A glutamate projects from a helix of the target, a charged landmark beside a run of isoleucine, alanine and threonine side chains. The target is an HMA domain-containing protein from Candidatus Collierbacteria, possibly just one domain of it, and the binder is a nanobody. All structures and binding effects here are computed rather than measured.

Target sequence: MKINNLSFLINDMHCKSCIKIIEATLSEIPGVKITDSDFKKKTVSITYNIDTTTPEILINTIKEIGYKAEIV

Starting nanobody: EVQLQASGGGLVQPGGSLRLSCAASGITIEYYSMSWYRQAPGKQREVVATIFRSGRLLYQDSVEGRFTISRDMAKNTVYLQMNSLKPEDTAVYFCNALRPGSSVNSYWGQGTQVTVSS

A model of the two together, with the target as the first chain:
């Protein structure tokens, strides 16, 4: 099993509920775990299983719920 | 073709209640995370409530205890019961269906206007 780290900057989240929905939605993806989040810095960090998902799928998931993510 | 038809909006006084409905066709809601979002004039769209495929519920802090999201699998419909409405709840409300996985699919409904005013 191969695990990679990934951090997102999501500048357009504007409330604490935004970070909760982003975390919960990403957690629904098989092989994804939330490792850290910081509402003031607008960051969410995860680990993911490279066999089950990709950074592109993760960015697109965040986009589909209405937020823009940049890998940092 | 996938369609999410939102309805149930209207004008209501502060403290009143409304029930929004989102009737889905072209998908089976059981396989999607279903959400309500709202957008007030001049503001960014924000999530209000989500019911995940597992049945887990998540609410925006400002609506928790006042709003209830639910779904009816037989009618393929998602609801938002909105109680104790406040002027700040005034917005266009949209429903969303999301299926996260190896390929992401998301669908948005047209909005229904909710206005809370005396």
């Amino acid at each position: 099993m191969k695990i990679n780290n990934l951090s997102f900057l999501i500048n357009d989240m504007h409330c604490k509920s935004c970070i909760k929905i982003i975390e919960a939605t990403l957690s629904e993806i098989p092989g994804v775990k939330i490792t850290d989040s910081d509402f003031k810095k607008k960051t969410v960090s995860i680990t993911y299983n490279i066999d089950t998902t990709t950074p592109e799928i993760l960015i697109n998931t965040i986009k589909e719920i209405g937020y823009k993510a940049e890998i940092v | 073709e996938v369609q999410l038809q939102a309805s149930g909006g209207g004008l209501v006084q502060p403290g009143g209640s409304l029930r929004l409905s989102c009737a889905a066709s072209g998908i089976t809601i059981e396989y999607y995370s279903m959400s309500w979002y709202r957008q007030a004039p001049g503001k960014q769209r924000e999530v209000v409530a989500t019911i995940f495929r597992s049945g887990r519920l998540l609410y925006q802090d400002s609506v928790e205890g006042r709003f209830t999201i639910s779904r009816d699998m037989a009618k393929n419909t998602v609801y938002l019961q909105m109680n104790s409405l406040k002027p700040e709840d005034t917005a266009v409300y949209f429903c969303n269906a999301l299926r996260p996985g190896s390929s992401v699919n998301s669908y948005w409904g047209q909005g229904t206007q909710v206005t809370v005013s005396s």

Numbering runs sequentially along each chain, without an antibody scheme. Mutations are always in the binder, and each variant is compared with its parent, the best design so far.

## Variant 1

Does p.Arg56Gly/p.Ser106Glu improve, impair or maintain binding? It is predicted to impair it. In the parent, CDR3 Ser106 hydrogen-bonds to target Glu64, while CDR2 Arg56 grazes target Ala24. The variant cannot be placed reliably, so repulsion between the two glutamates is only a plausible explanation.

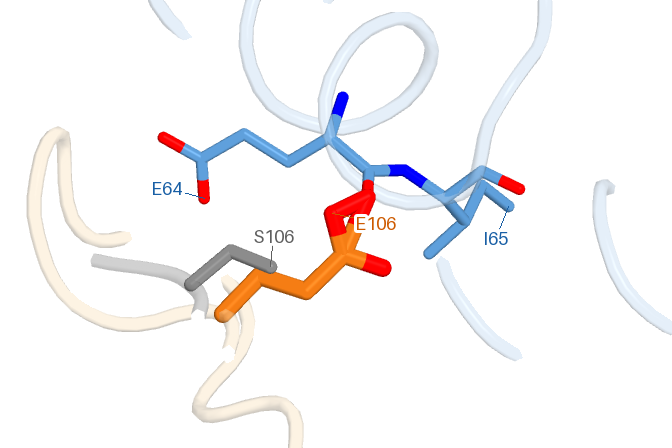
The p.Ser106Glu mutation, old side chain gray and new orange, with target Glu64 and Ile65 in blue. Throughout, dashed lines are the polar contacts of just the one model drawn; some don't hold up in repeat predictions, and the text doesn't count them.

## Variant 2

How does p.Phe52Leu/p.Arg53Asn/p.Tyr59Leu bind compared with the parent? Predicted binding is about the same. In CDR2, Leu52 still rests against target Ala24 and Glu28, and position 59 stays peripheral. Arg53's salt bridge to target Glu28 disappears, but binder Ser54 gains a hydrogen bond to that glutamate, perhaps compensating.

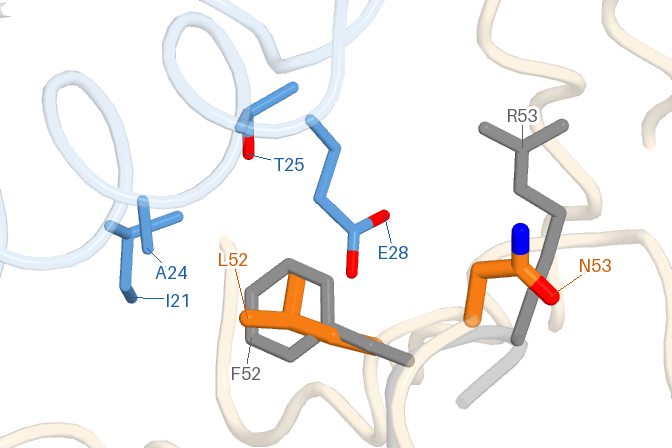
Mutations p.Phe52Leu/p.Arg53Asn with target Ile21, Ala24, Thr25 and Glu28.

## Variant 3

Is it true that p.Pro100Val/p.Ser102Tyr and the parent bind about equally? No, the variant is predicted to bind far better, and it becomes the parent. Where Pro100 only skimmed the surface, CDR3 Val100 settles against target Ile29 and Thr61. Position 102 still just brushes target Ile57. Binder Phe52 and Val104 also gain packing against target Thr25 and Ile57, respectively. A branched hydrocarbon plausibly suits this patch, though the two mutations are not separated here.

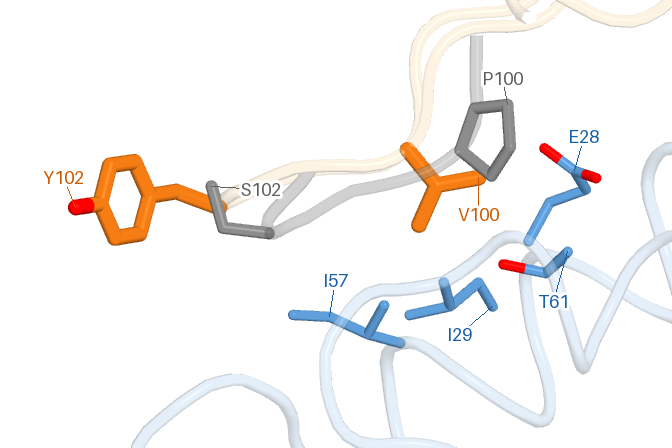
Mutations p.Pro100Val/p.Ser102Tyr with target Glu28, Ile29, Ile57 and Thr61.

## Variant 4

Does p.Phe52Tyr/p.Asn105Leu strengthen, weaken or preserve binding? It is expected to preserve it. Binder Tyr52 keeps the ring's contacts with target Ala24, Thr25 and Glu28 and adds a hydrogen bond to Thr25. That bond may only repay the cost of taking a hydroxyl out of water. CDR3 position 105 makes no lasting contact in either form.

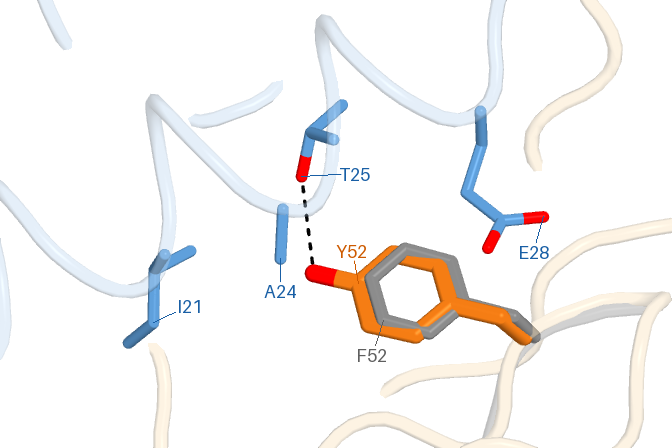
The p.Phe52Tyr mutation with target Ile21, Ala24, Thr25 and Glu28.

## Variant 5

How does p.Leu58Thr/p.Tyr102Trp/p.Val104Ala compare with the parent? Its modelled binding is far weaker. CDR2 Leu58 lies against target Lys20, Ile21 and Ala24, and CDR3 Val104 against target Ile57, Asn60, Thr61 and Glu64. Their smaller replacements hardly reach these surfaces, while binder Trp102 remains marginal. Losing two areas of nonpolar packing at once probably explains the drop.

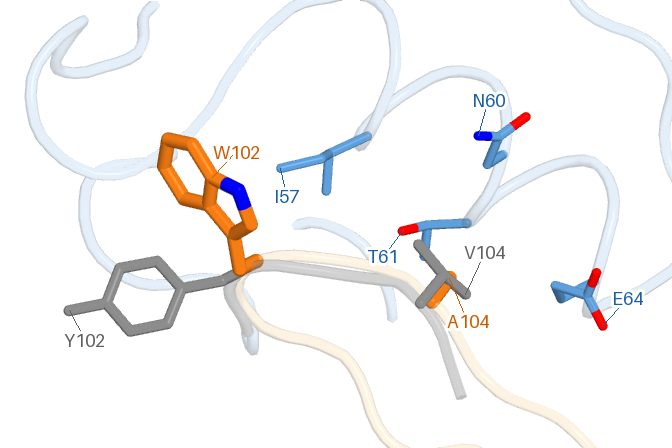
Mutations p.Tyr102Trp/p.Val104Ala with target Ile57, Asn60, Thr61 and Glu64.

## Variant 6

Do p.Val100Ala and the parent bind about equally? No, the variant is predicted to bind worse. Binder Ala100 still meets target Ile29 and Thr61, so the partners are unchanged. Valine's two extra carbons presumably fill the space more completely.

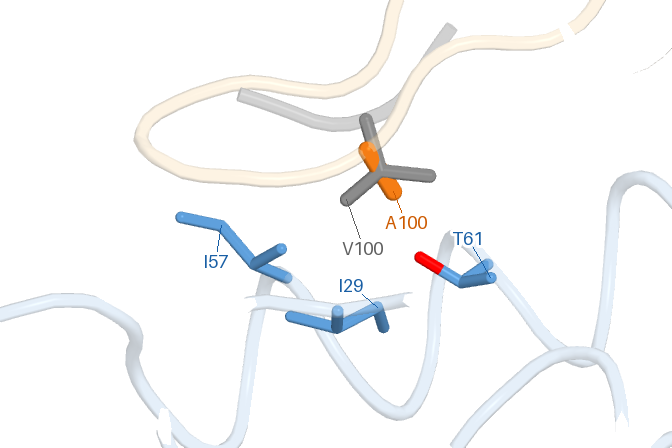
The p.Val100Ala mutation with target Ile29, Ile57 and Thr61.

## Variant 7

Does p.Ile29Val improve, impair or maintain binding? It is predicted to maintain it. This is the binder's own Ile29, in CDR1, and neither it nor valine holds a steady contact with the target.

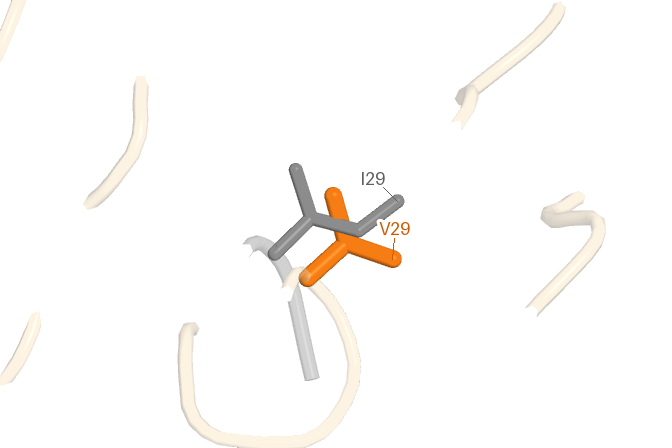
The p.Ile29Val mutation, with no target residue near enough to draw.

## Variant 8

How does p.Phe52Val/p.Arg56Asn/p.Val100Leu bind relative to the parent? It is computed to bind far more weakly. The parent sets Phe52 against target Ala24, Thr25 and Glu28, and Val100 against target Ile29 and Thr61, with Arg56 at the fringe. No dependable arrangement emerges for the variant, so its contacts cannot explain the result. Losing the ring or crowding position 100 are both possible causes.

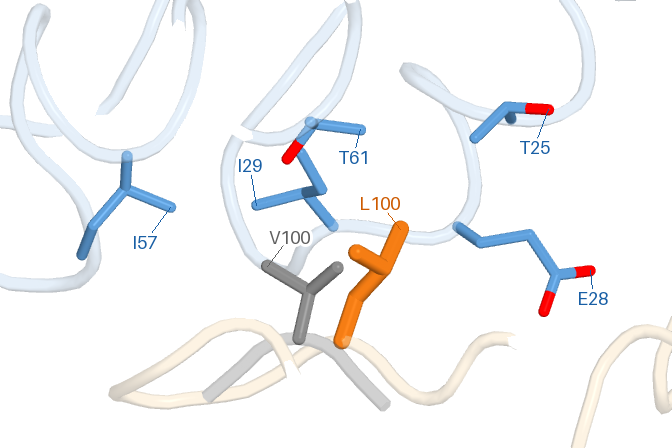
The p.Val100Leu mutation with target Thr25, Glu28, Ile29, Ile57 and Thr61.

## Variant 9

Is p.Val104Ile about equal to the parent? No, its predicted binding is far better, and it is carried forward. Binder Ile104 keeps packing against target Ile57 and Asn60 but gives up Thr61 and Glu64. Elsewhere, binder Ser33 and Arg53 gain hydrogen bonds to target Glu28, including backbone bonds for Arg53, while binder Asp61 loses its salt bridge to target Lys20. One added carbon may reseat the nanobody in a way that favors the bonds around Glu28.

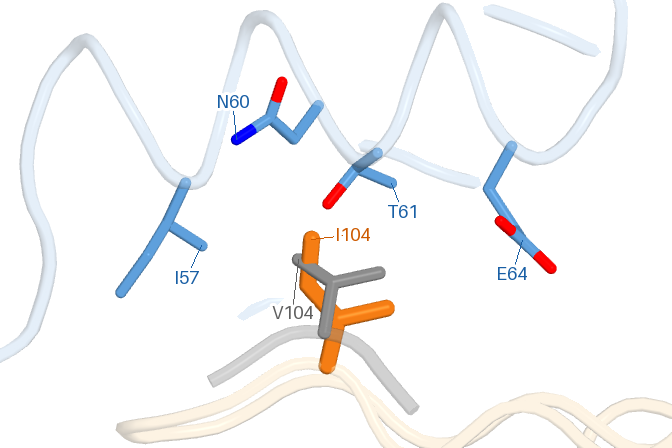
The p.Val104Ile mutation with target Ile57, Asn60, Thr61 and Glu64.

## Variant 10

Does p.Tyr102Thr strengthen, weaken or preserve binding? It is expected to weaken it. In this parent, Tyr102 leans on target Thr52, whereas the shorter threonine only grazes target Ile57. Binder Arg53 also loses packing and a backbone hydrogen bond with target Glu28, so the cost may be partly indirect and specific to this parent.

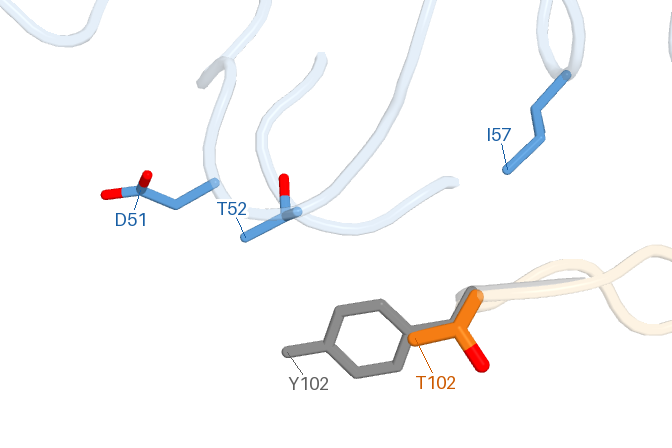
The p.Tyr102Thr mutation with target Asp51, Thr52 and Ile57.

## Variant 11

How does p.Phe52Gly/p.Leu58Val/p.Ser106His compare with the parent? Modelled binding is weaker. Binder Val58 and His106 retain their predecessors' contacts, but Gly52 has no side chain to cover target Ala24, Thr25 and Glu28. Binder Ser33, Tyr37 and Ile104 lose contacts with target Glu28, Ile65 and Ile57, respectively, although binder Arg56 gains a hydrogen bond to target Ser27. The missing ring is a likely contributor.

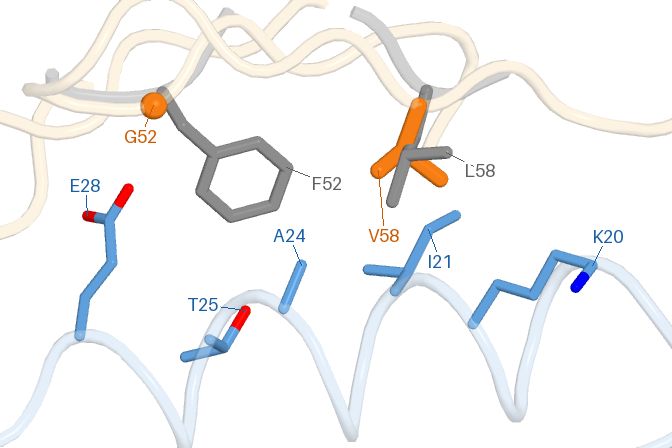
Mutations p.Phe52Gly/p.Leu58Val with target Lys20, Ile21, Ala24, Thr25 and Glu28.

## Variant 12

Is it true that p.Phe52Tyr/p.Arg56Leu/p.Gly101Thr matches the parent? No, it is predicted to bind better, and it becomes the parent. Binder Tyr52 keeps the ring's packing and hydrogen-bonds to target Thr25 and the backbone of target Ile21. Binder positions 56 and 101 remain glancing contacts, and Ile104 loses its packing against target Ile57. The new bonds may help, but tyrosine brings no clear gain in variant 4, so the credit belongs to the combination.

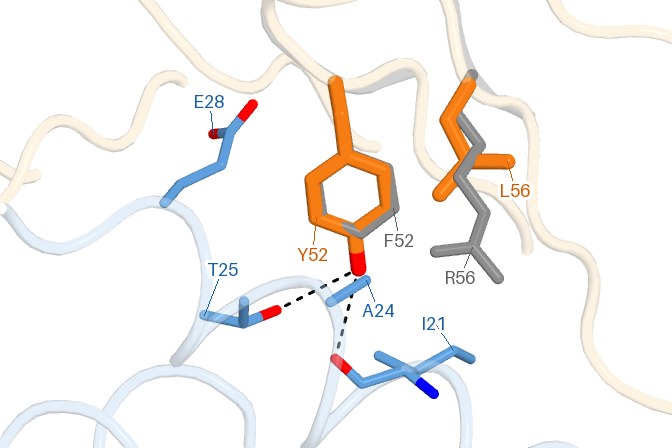
Mutations p.Phe52Tyr/p.Arg56Leu with target Ile21, Ala24, Thr25 and Glu28.

## Variant 13

Does p.Ile104Phe improve, impair or maintain binding? It is predicted to impair it. Binder Phe104 reaches target Thr61 and Glu64 as well as Asn60, but binder Val100 loses its hold on Thr61. The bulky ring may displace its neighbor, so touching more residues need not mean fitting better.

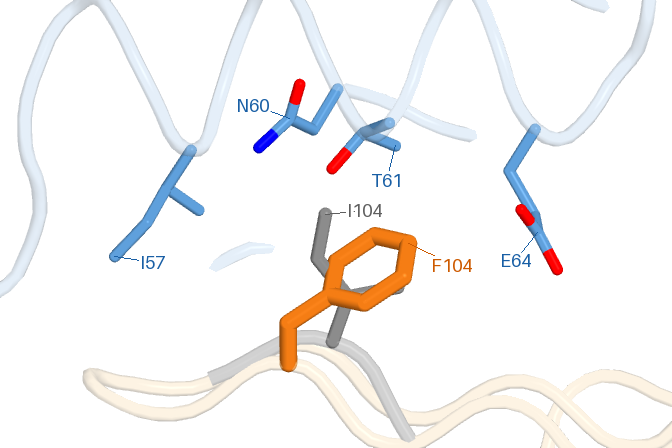
The p.Ile104Phe mutation with target Ile57, Asn60, Thr61 and Glu64.

## Variant 14

How does p.Tyr102Arg bind relative to the parent? It is computed to bind about as well. Binder Arg102 exchanges the ring's packing against target Thr52 for a hydrogen bond to the backbone of target Asp51, apparently an even trade. The parent keeps tyrosine.

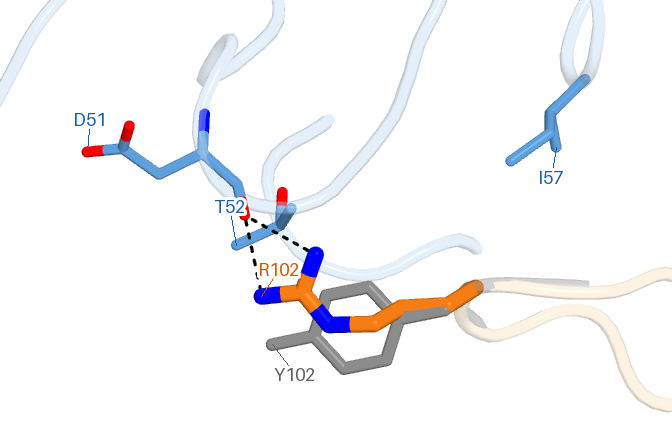
The p.Tyr102Arg mutation with target Asp51, Thr52 and Ile57.

## Variant 15

Do p.Tyr52Gln/p.Ser103Gly/p.Ile104Val and the parent bind about equally? No, predicted binding is worse. Binder Gln52 bonds to the backbone of target Ala24 but lacks tyrosine's bonds to Ile21 and Thr25, and binder Leu58 shifts from target Lys20 and Ile21 to Ala24. Binder position 103 stays marginal. Val104 adds contact with target Glu64, yet reverses an earlier favorable mutation, so positions 52 and 104 may both contribute.

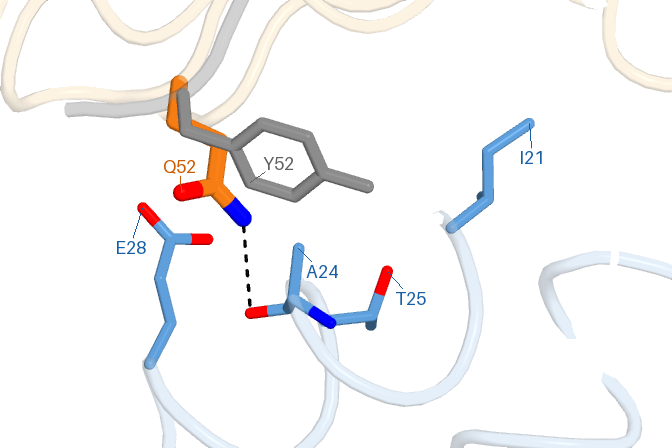
The p.Tyr52Gln mutation with target Ile21, Ala24, Thr25 and Glu28.

## Variant 16

Does p.Arg53Lys strengthen, weaken or preserve binding? It is expected to preserve it. Binder Lys53 keeps both the packing and the backbone hydrogen bond with target Glu28. Lysine is also long and positive, and a backbone bond needs no particular side chain, which probably explains the tolerance.

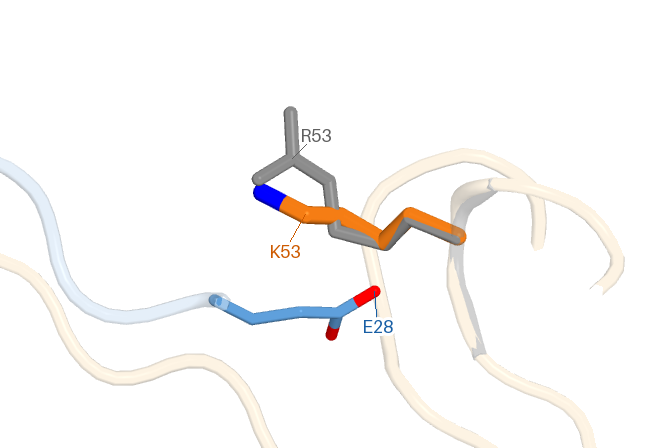
The p.Arg53Lys mutation with target Glu28.

## Variant 17

How does p.Tyr52Thr/p.Ile104Thr/p.Ser106Tyr compare with the parent? Modelled binding is far weaker. Binder Thr52 bonds to target Glu28 but abandons Ile21, Ala24 and Thr25. Binder Thr104 swaps packing against target Asn60 for a hydrogen bond to Thr61. Binder Tyr106 still touches target Glu64, but the hydrogen bonds from position 106 and framework Trp108 vanish. Binder Arg53 and Asp61 lose packing too. The new polar contacts seem a poor substitute for these losses.

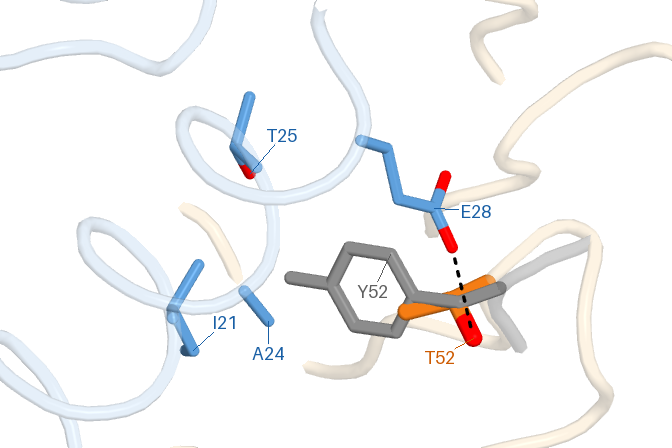
The p.Tyr52Thr mutation with target Ile21, Ala24, Thr25 and Glu28.

## Variant 18

Is p.Glu30Ser/p.Tyr102Thr about equal to the parent? Yes, their predicted binding is similar. CDR1 position 30 has no lasting target contact either way, and binder Thr102 only brushes target Thr52 and Ile57, losing tyrosine's packing. Unlike in variant 10, binder Arg53 keeps its contacts. Either the different parent or the accompanying mutation could account for the milder outcome.

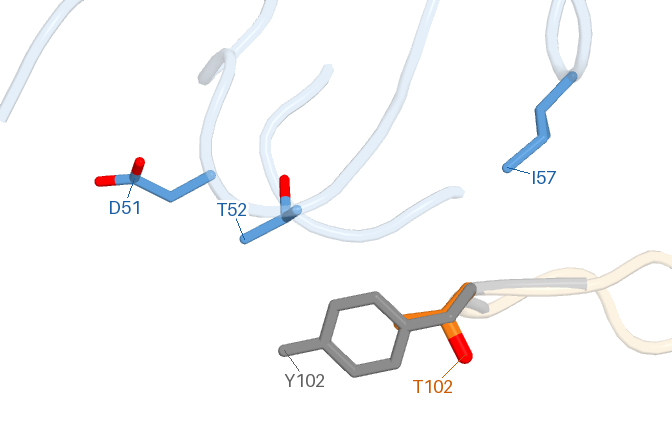
The p.Tyr102Thr mutation with target Asp51, Thr52 and Ile57.

## What the target wants

The best design overall is variant 12, which carries p.Phe52Tyr/p.Arg56Leu/p.Pro100Val/p.Gly101Thr/p.Ser102Tyr/p.Val104Ile. It is predicted to bind far better than the start, with a confidently modelled interface.

Final nanobody: EVQLQASGGGLVQPGGSLRLSCAASGITIEYYSMSWYRQAPGKQREVVATIYRSGLLLYQDSVEGRFTISRDMAKNTVYLQMNSLKPEDTAVYFCNALRVTYSINSYWGQGTQVTVSS

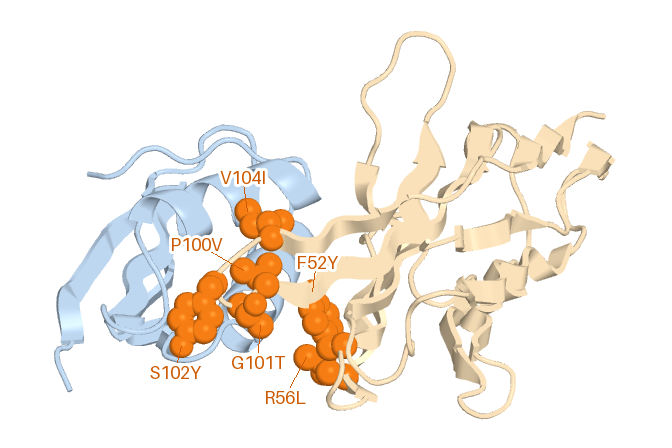
The final complex, target pale blue and binder pale orange, with side chains that differ from the start as orange spheres.

In CDR3, the predictions favor branched nonpolar side chains of moderate size: Val100 against target Ile29 and Thr61, and Ile104 against target Asn60. Binder Ser106 and framework Trp108 supply hydrogen bonds to target Glu64. Binder position 102 accepts tyrosine or arginine, while threonine's effect depends on context.

In CDR2, they favor an aromatic ring at position 52 over target Ala24, Thr25 and Glu28, although leucine is tolerated in one early combination. Arginine or lysine at binder position 53 joins Ser33 in holding target Glu28, and binder Leu58 covers target Lys20 and Ile21. Framework Tyr37, Val47 and Asp61 meet target Ile65, Ile21 and Ser17, respectively, but alternatives there are untested.

The predictions argue against alanine at binder position 100 and against phenylalanine or a return to valine at 104. Small or nonaromatic polar residues at 52, threonine at 58, alanine or threonine at 104, and glutamate or tyrosine at 106 also look unfavorable, though that evidence comes only from combined mutations.